# Side-chain swaps in a minibinder against a DinB-like protein

The target is a DinB-like domain-containing protein from Cytophagales.

Target sequence: MRVEVDRITSLLTAIYDGEAWHGPSTQEILTGITPEMAVFRPSPTVHNIAELAVHLTNWRIFVLEKLTDSVSFDIILNSEADWSVINELTDDKWQEILDNLQETQEELVETLGRISSHKLNDQVPGRRYNYYTLLHGMLHHEAYHSGQMAHLKKMLV

Starting binder sequence: SDTALDRAMRPIDLTRLRRLVKVPRDDDGYEIARARMRRVALRLLKVANSEETIAFVEAVLEEVA

Here is the predicted structure of the unmutated complex.
């Protein structure tokens, strides 16, 4: 039965595309963000919107790789694959970041449409948790970081 | 010589391209995957920093031309 996976997929869609329960979706938050806004940070230790968007994309790719049983793929915490440093950005490069974010979301939804709810109980390759935890964790992760983006956006108005 | 942006984007594009080439030609999403392969491959070629990556990207571009 696919009901549980479909419910999780609906939550992942809502958090990104809207309408999210808590407020604005990631896509709504990113609407109107220019490259200059995307690289803004209030202090040197704060990740900016561009870095947050790349970080979300990297972890979506991690989830996609694990859903197709890649044992060797991993993201090392605090590495460049986890967090990039982006202090300047052209229009074209900002659009590339946004495209990757959108297209990895589409790929994630497509991939989830092909798995059964039995997979939720399987251990994620190379990890000590199952796909249920992974996918709910991904939902929480996007809510957490989209909140950071929204806060940064508020500082710019 | 690598910018921080190149280091950020290259692994994304490389992993995305590796996934795109696995989409079967008879998959309903193949035409979308093929269009994305071309865009991502052209983008990745501009920042590729190893012979292995260049060879991979060039093989994909030849396939989807």
């Amino acid at each position: 039965m696919r009901v549980e996976v479909d419910r999780i997929t609906s939550l992942l869609t809502a958090i990104y595309d809207g309408e999210a329960w808590h407020g604005p979706s990631t896509q709504e938050i990113l609407t109107g963000i220019t490259p200059e806004m995307a690289v803004f940070r209030p202090s040197p230790t704060v990740h900016n919107i561009a870095e947050l968007a790349v970080h979300l994309t990297n972890w979506r790719i991690f989830v996609l790789e694990k859903l197709t049983d890649s044992v060797s793929f991993d993201i090392i915490l605090n590495s460049e694959a986890d967090w990039s440093v982006i202090n300047e950005l052209t229009d074209d490069k900002w659009q590339e970041i946004l495209d990757n974010l959108q297209e990895t979301q589409e790929e994630l939804v497509e991939t989830l449409g092909r798995i059964s709810s039995h997979k939720l109980n399987d251990q994620v390759p190379g990890r000590r948790y199952n796909y249920y935890t992974l996918l709910h964790g991904m939902l929480h992760h996007e809510a957490y970081h989209s909140g950071q983006m929204a806060h940064l956006k508020k500082m710019l108005v | 010589s690598d910018t921080a942006l190149d280091r950020a984007m290259r692994p994304i594009d490389l992993t995305r391209l590796r996934r795109l080439v696995k989409v079967p030609r008879d998959d309903d999403g193949y035409e979308i995957a093929r269009a994305r392969m071309r865009r991502v491959a052209l983008r990745l070629l501009k920042v590729a920093n190893s012979e292995e990556t260049i060879a991979f990207v060039e093989a994909v571009l030849e396939e989807v031309a």

All structures and outcomes here are computed, so the rankings reflect predicted binding rather than measurement.

1. The first variant combines M9N and R19G in binder helix 1. M9 rests against target E96 and I97, while R19 contacts target L64 and T68 and forms salt bridges with E65 and E107. The variant ranks far lower, leaving the starting design as the running best. No reliable pose emerges. Glycine removes a complementary charge and may loosen the helix, though M9N could also contribute.

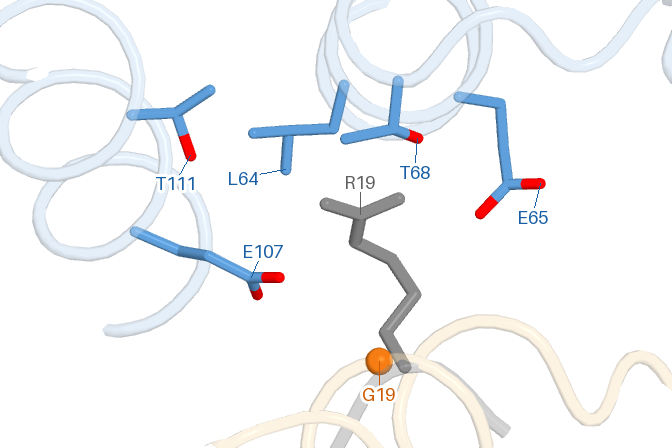
R19G on the earlier pose near target L64, E65, T68 and E107, with the old side chain gray, the new residue orange and target residues blue. In every panel, a dashed line is a polar contact in that particular model; the text follows the consensus of the predictions, so the two can differ.

2. L5E changes a leucine lying against target I86, L89 and K93, and D27N changes a loop residue paired with target R114. The modelled interface deteriorates, and both swaps are dropped. The binder's placement is uncertain, but charging a hydrophobic contact and neutralizing a salt bridge are both plausible costs.

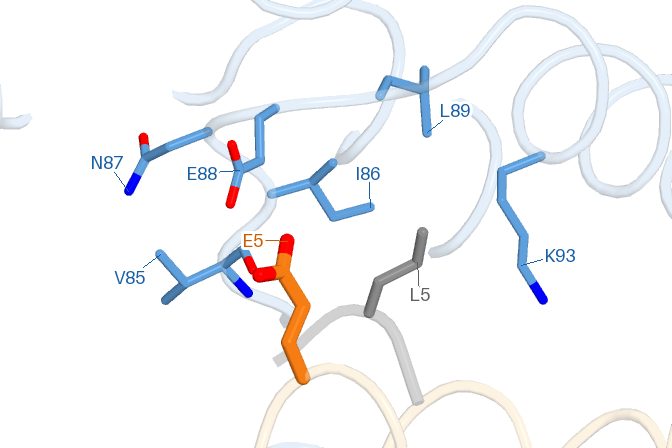
L5E on the earlier pose, near target I86, L89 and K93.

3. I12S and D13T alter neighbours in helix 1: I12 packs against target T57, N58 and N100, and D13 hydrogen-bonds to N100. This variant underperforms in silico. It has no dependable pose, though serine is probably too small and polar to replace isoleucine's packing.

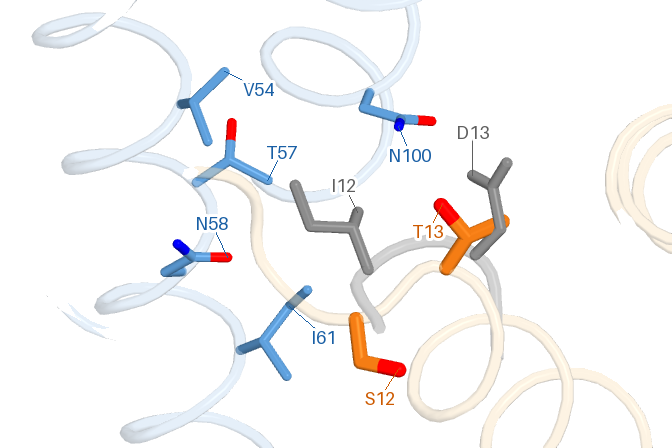
I12S and D13T on the earlier pose, near target T57, N58 and N100.

4. I12T revisits that isoleucine, alongside R43L in helix 2, where the arginine pairs with target E96 and hydrogen-bonds to N100. The result is far inferior by the score. The model cannot place the binder with confidence; reduced hydrophobic bulk at position 12 and the missing charge at 43 may both matter.

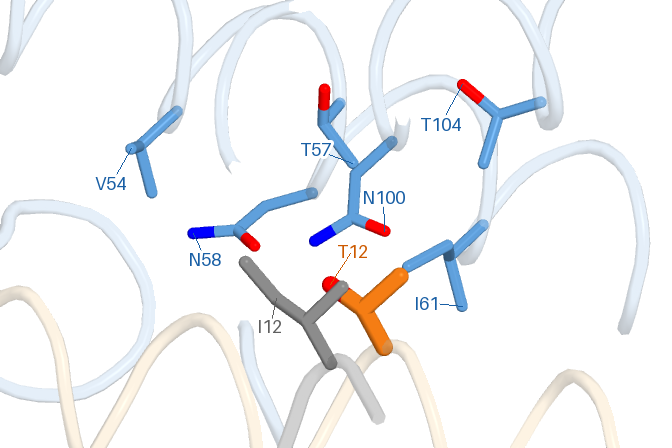
I12T among target T57, N58, I61 and N100.

5. D13Y replaces the aspartate bonded to target N100, and L44A shortens a helix 2 residue with no lasting target contact. The modelled interface improves greatly, and this variant becomes the running best. Y13 packs against target N100 and hydrogen-bonds to both it and E96. Binder R43 gains salt bridges to target D99 and E103, as does binder K46 to E96. Tyrosine plausibly helps by adding surface and removing a negative charge facing an acidic helix, but its effect cannot be separated from that of L44A.

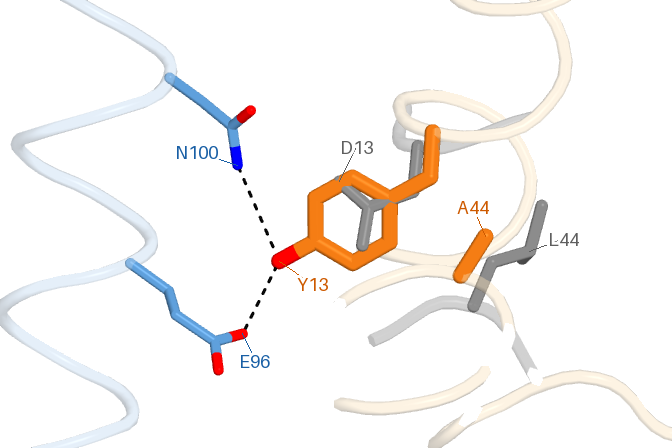
D13Y and L44A, with target E96 and N100.

6. A8K enlarges a residue that only grazes target S84. R16N shortens one that packs against target I61 and T104, hydrogen-bonds to N100 and pairs with E103 and E107. The variant ranks far below the running best. It docks differently, with K8 against target I61 and F73 and N16 hydrogen-bonded to E103. A short neutral amide probably substitutes poorly for arginine, and the lysine may encourage the rearrangement.

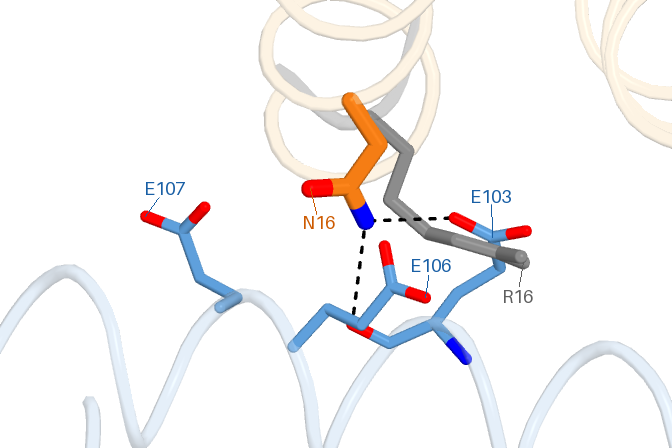
R16N near target E103, E106 and E107, with the old binder laid onto the new pose.

7. D6N and I32V alter residues that just brush target K93 and E110, respectively. The ranking is essentially unchanged, and neither swap is kept. Both contacts remain marginal, which may explain why these conservative changes are tolerated.

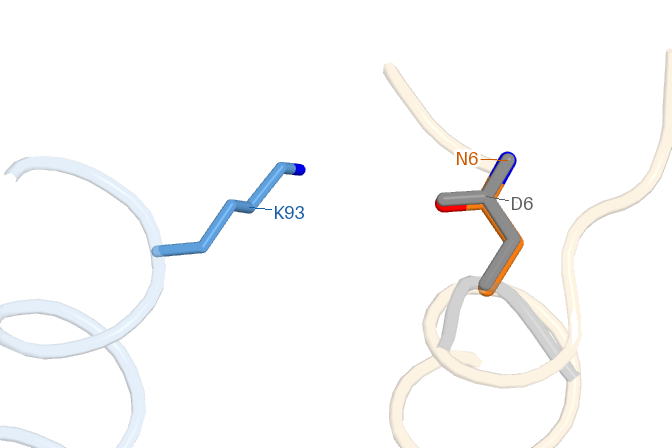
D6N beside target K93.

8. P11A in helix 1 and E62R in helix 3 change residues without persistent target contacts. This variant outperforms the running best in silico and takes its place. Neither new residue engages the target, but binder L5 now reaches target I97, D6 pairs with target K93, and R7 packs against target E80. Packing is lost between binder L5, I12 and R16 and target L89, N58 and T104, respectively. These exchanges do not clearly explain the gain. Removing proline may steady the helix, while E62R may make the overall charge better suited to an acidic target.

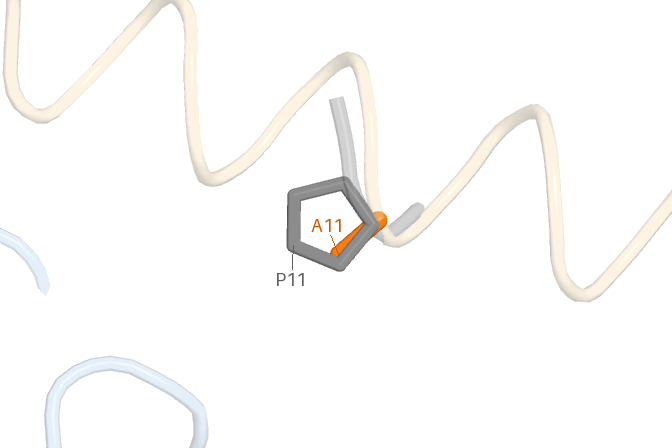
P11A, with no target residue near enough to draw.

9. L5I reshapes the side chain against target K93 and I97, while R16V removes the arginine touching target I61, N100, E103 and E107. The modelled interface deteriorates sharply. In a shifted pose, neither new residue holds a target contact, and binder I12 and Y13 lose packing against target T57 and N100. Valine lacks arginine's reach and charge, and both replacements are beta-branched, which may suit the helix less well.

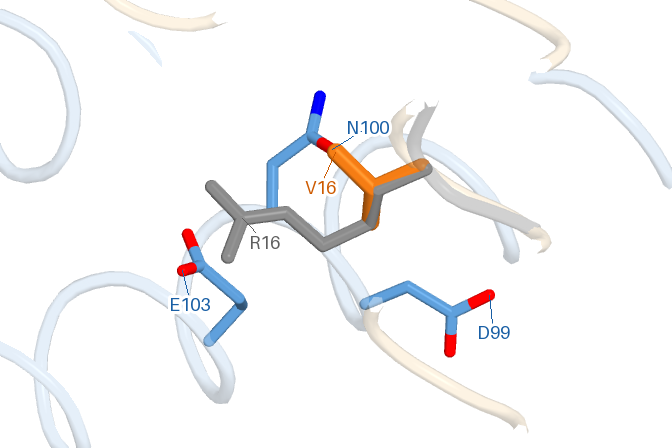
R16V near target D99, N100 and E103, with the old binder laid onto the new pose.

10. R7H and R19N replace arginines in helix 1: R7 pairs with target E80, and R19 lies against target L64 while bridging E65 and E107. By the score, the variant is far inferior. The pose shifts, with H7 hydrogen-bonded to target E80 and N19 to target E65. Hydrogen bonds from shorter, largely neutral side chains apparently do not make up for the salt bridges.

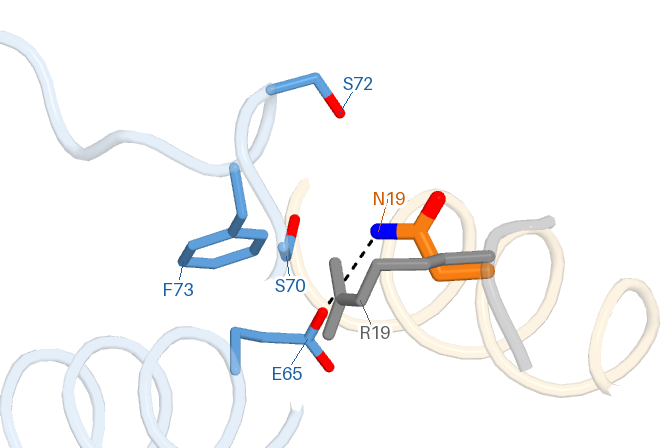
R19N near target E65 and F73, with the old binder laid onto the new pose.

11. I32L and A33S sit in helix 2, where I32 skims target E110 and A33 has no regular target partner. The variant ranks lower. The new residues are no more engaged than the old, and binder L5 loses its packing against target I97. The contacts offer little explanation, although serine's weaker helix preference could play a part.

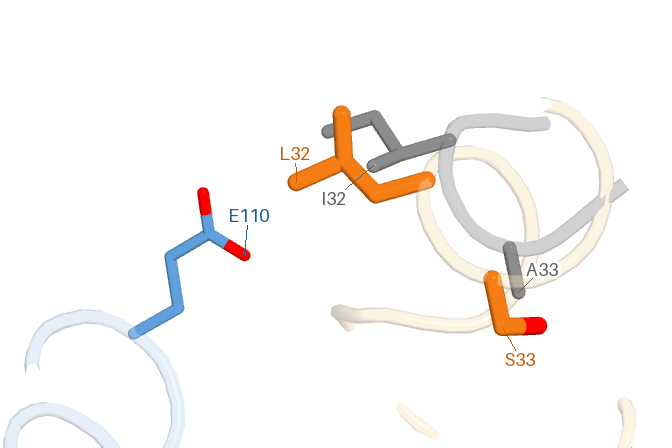
I32L and A33S near target E110.

12. L5F enlarges the leucine against target K93 and I97, and I12R replaces the isoleucine against target T57 and I61. The pair underperforms by a wide margin in silico. F5 adds packing against target L89, while R12 keeps target I61 and hydrogen-bonds to N58. Binder R16, however, loses its hydrogen bond to target N100, and R7 its packing against target E80. The extra bulk, or a charge at a hydrophobic position, may disturb more than the new contacts repay.

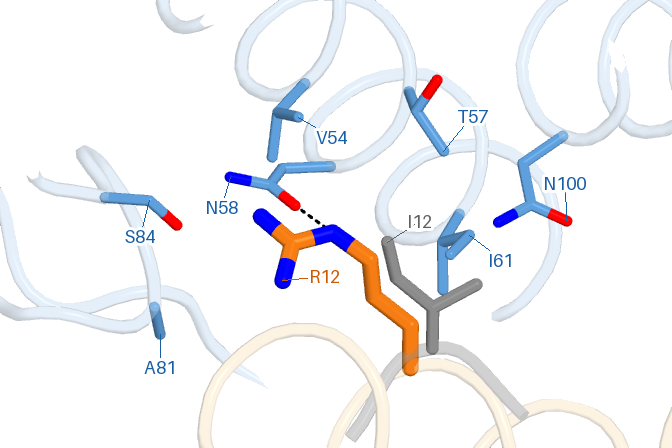
I12R among target T57, N58, I61 and N100.

13. L5E is now paired with R16Q, changing the leucine against target K93 and I97 and the arginine bridging target E103 and E107. The variant ranks much lower. The binder shifts, and its E5 forms a salt bridge with target K93 but also lies near the like-charged E96. Q16 moves to target E65. Charge repulsion and the loss of arginine's salt bridges are both likely contributors.

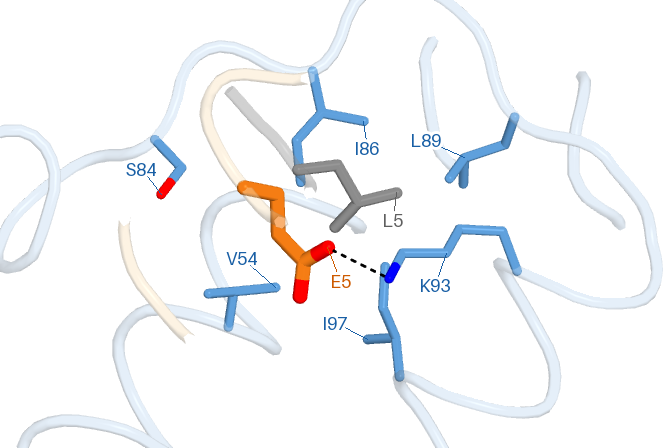
L5E among target V54, S84, I86 and K93.

14. R19E reverses the charge facing target E65 and E107, and R39I removes a helix 2 partner of target E103. The modelled interface deteriorates severely. No trustworthy pose is found, consistent with placing an acid among acids while giving up a salt bridge nearby.

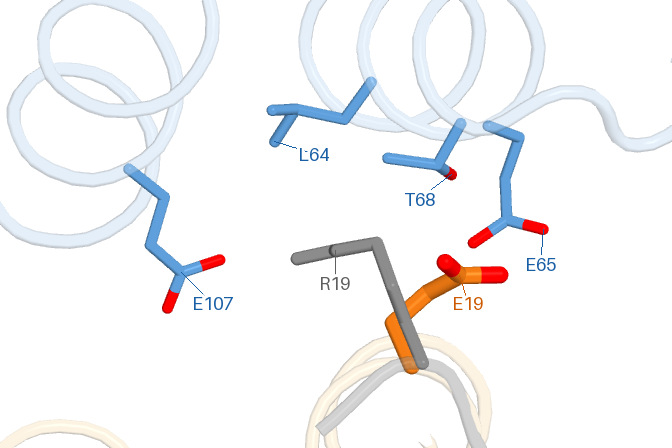
R19E on the earlier pose, near target L64, E65, T68 and E107.

15. Y13Q replaces the tyrosine against target N100, and R19F replaces the arginine at target L64, E65 and E107. The outcome is markedly inferior by the score, and the binder's position is unresolved. Phenylalanine could in principle pack against leucine but cannot complement the glutamates, and glutamine may lose the packing of the tyrosine ring.

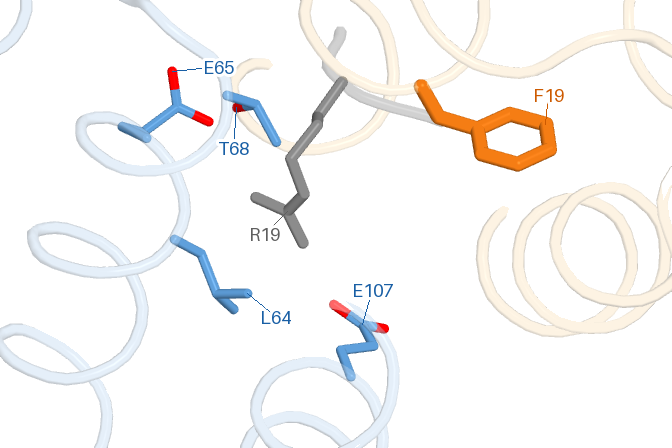
R19F on the earlier pose, near target L64, E65, T68 and E107.

16. I32L returns with M37R in helix 2; I32 lightly touches target E110, and M37 makes no sustained target contact. The variant ranks lower. L32 now packs against target E110 and R114, while R37 stays unengaged. The pose shifts, costing binder I12 its contact with target T57 and Y13 its hydrogen bond to target N100. Packing at the edge may come at the expense of the centre, though neither swap is tested alone.

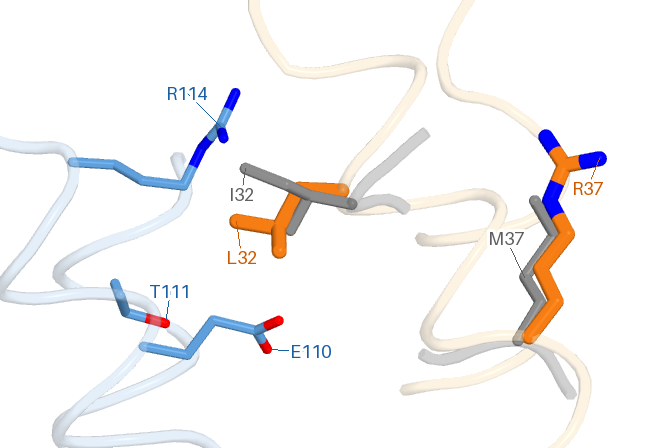
I32L and M37R near target E110 and R114, with the old binder laid onto the new pose.

The overall best is variant 8, which carries P11A, D13Y, L44A and E62R. It ranks far higher than the starting design, and its interface is predicted with confidence.

Final binder sequence: SDTALDRAMRAIYLTRLRRLVKVPRDDDGYEIARARMRRVALRALKVANSEETIAFVEAVLREVA

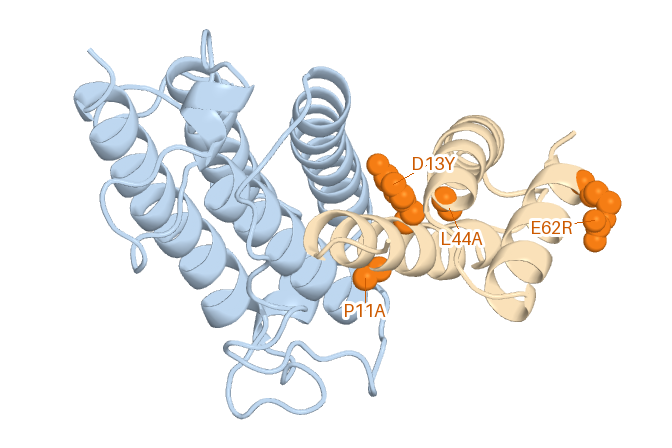
The final complex, with the target pale blue, the binder pale orange and side chains that differ from the start as orange spheres.

Against this target, the predictions favor long, positively charged side chains facing the glutamates. Binder R16 meets target E103 and E107, and R19 meets target E65 and E107. Every variant replacing either ranks far lower, although each also carries another swap. Binder R7 adds a salt bridge to target E80, R36 to E110, and R39 and R43 to E103. Binder acids fit opposite the target's basic residues, with D6 at K93 and D27 at R114.

Along binder helix 1, the predictions favor medium-sized hydrophobic residues, with L5 against target K93 and I97 and I12 against target T57 and I61. Binder T15 adds packing at target I61, E65 and F73, and Y13 offers target N100 both a ring and a hydrogen bond. Away from the interface, binder A11, A44 and R62 accompany the gains, though their individual contributions are unknown. The changes to avoid are neutral or acidic replacements for the interface arginines, polar or oversized residues at binder positions 5 and 12, and new peripheral contacts that come with displacement of helix 1.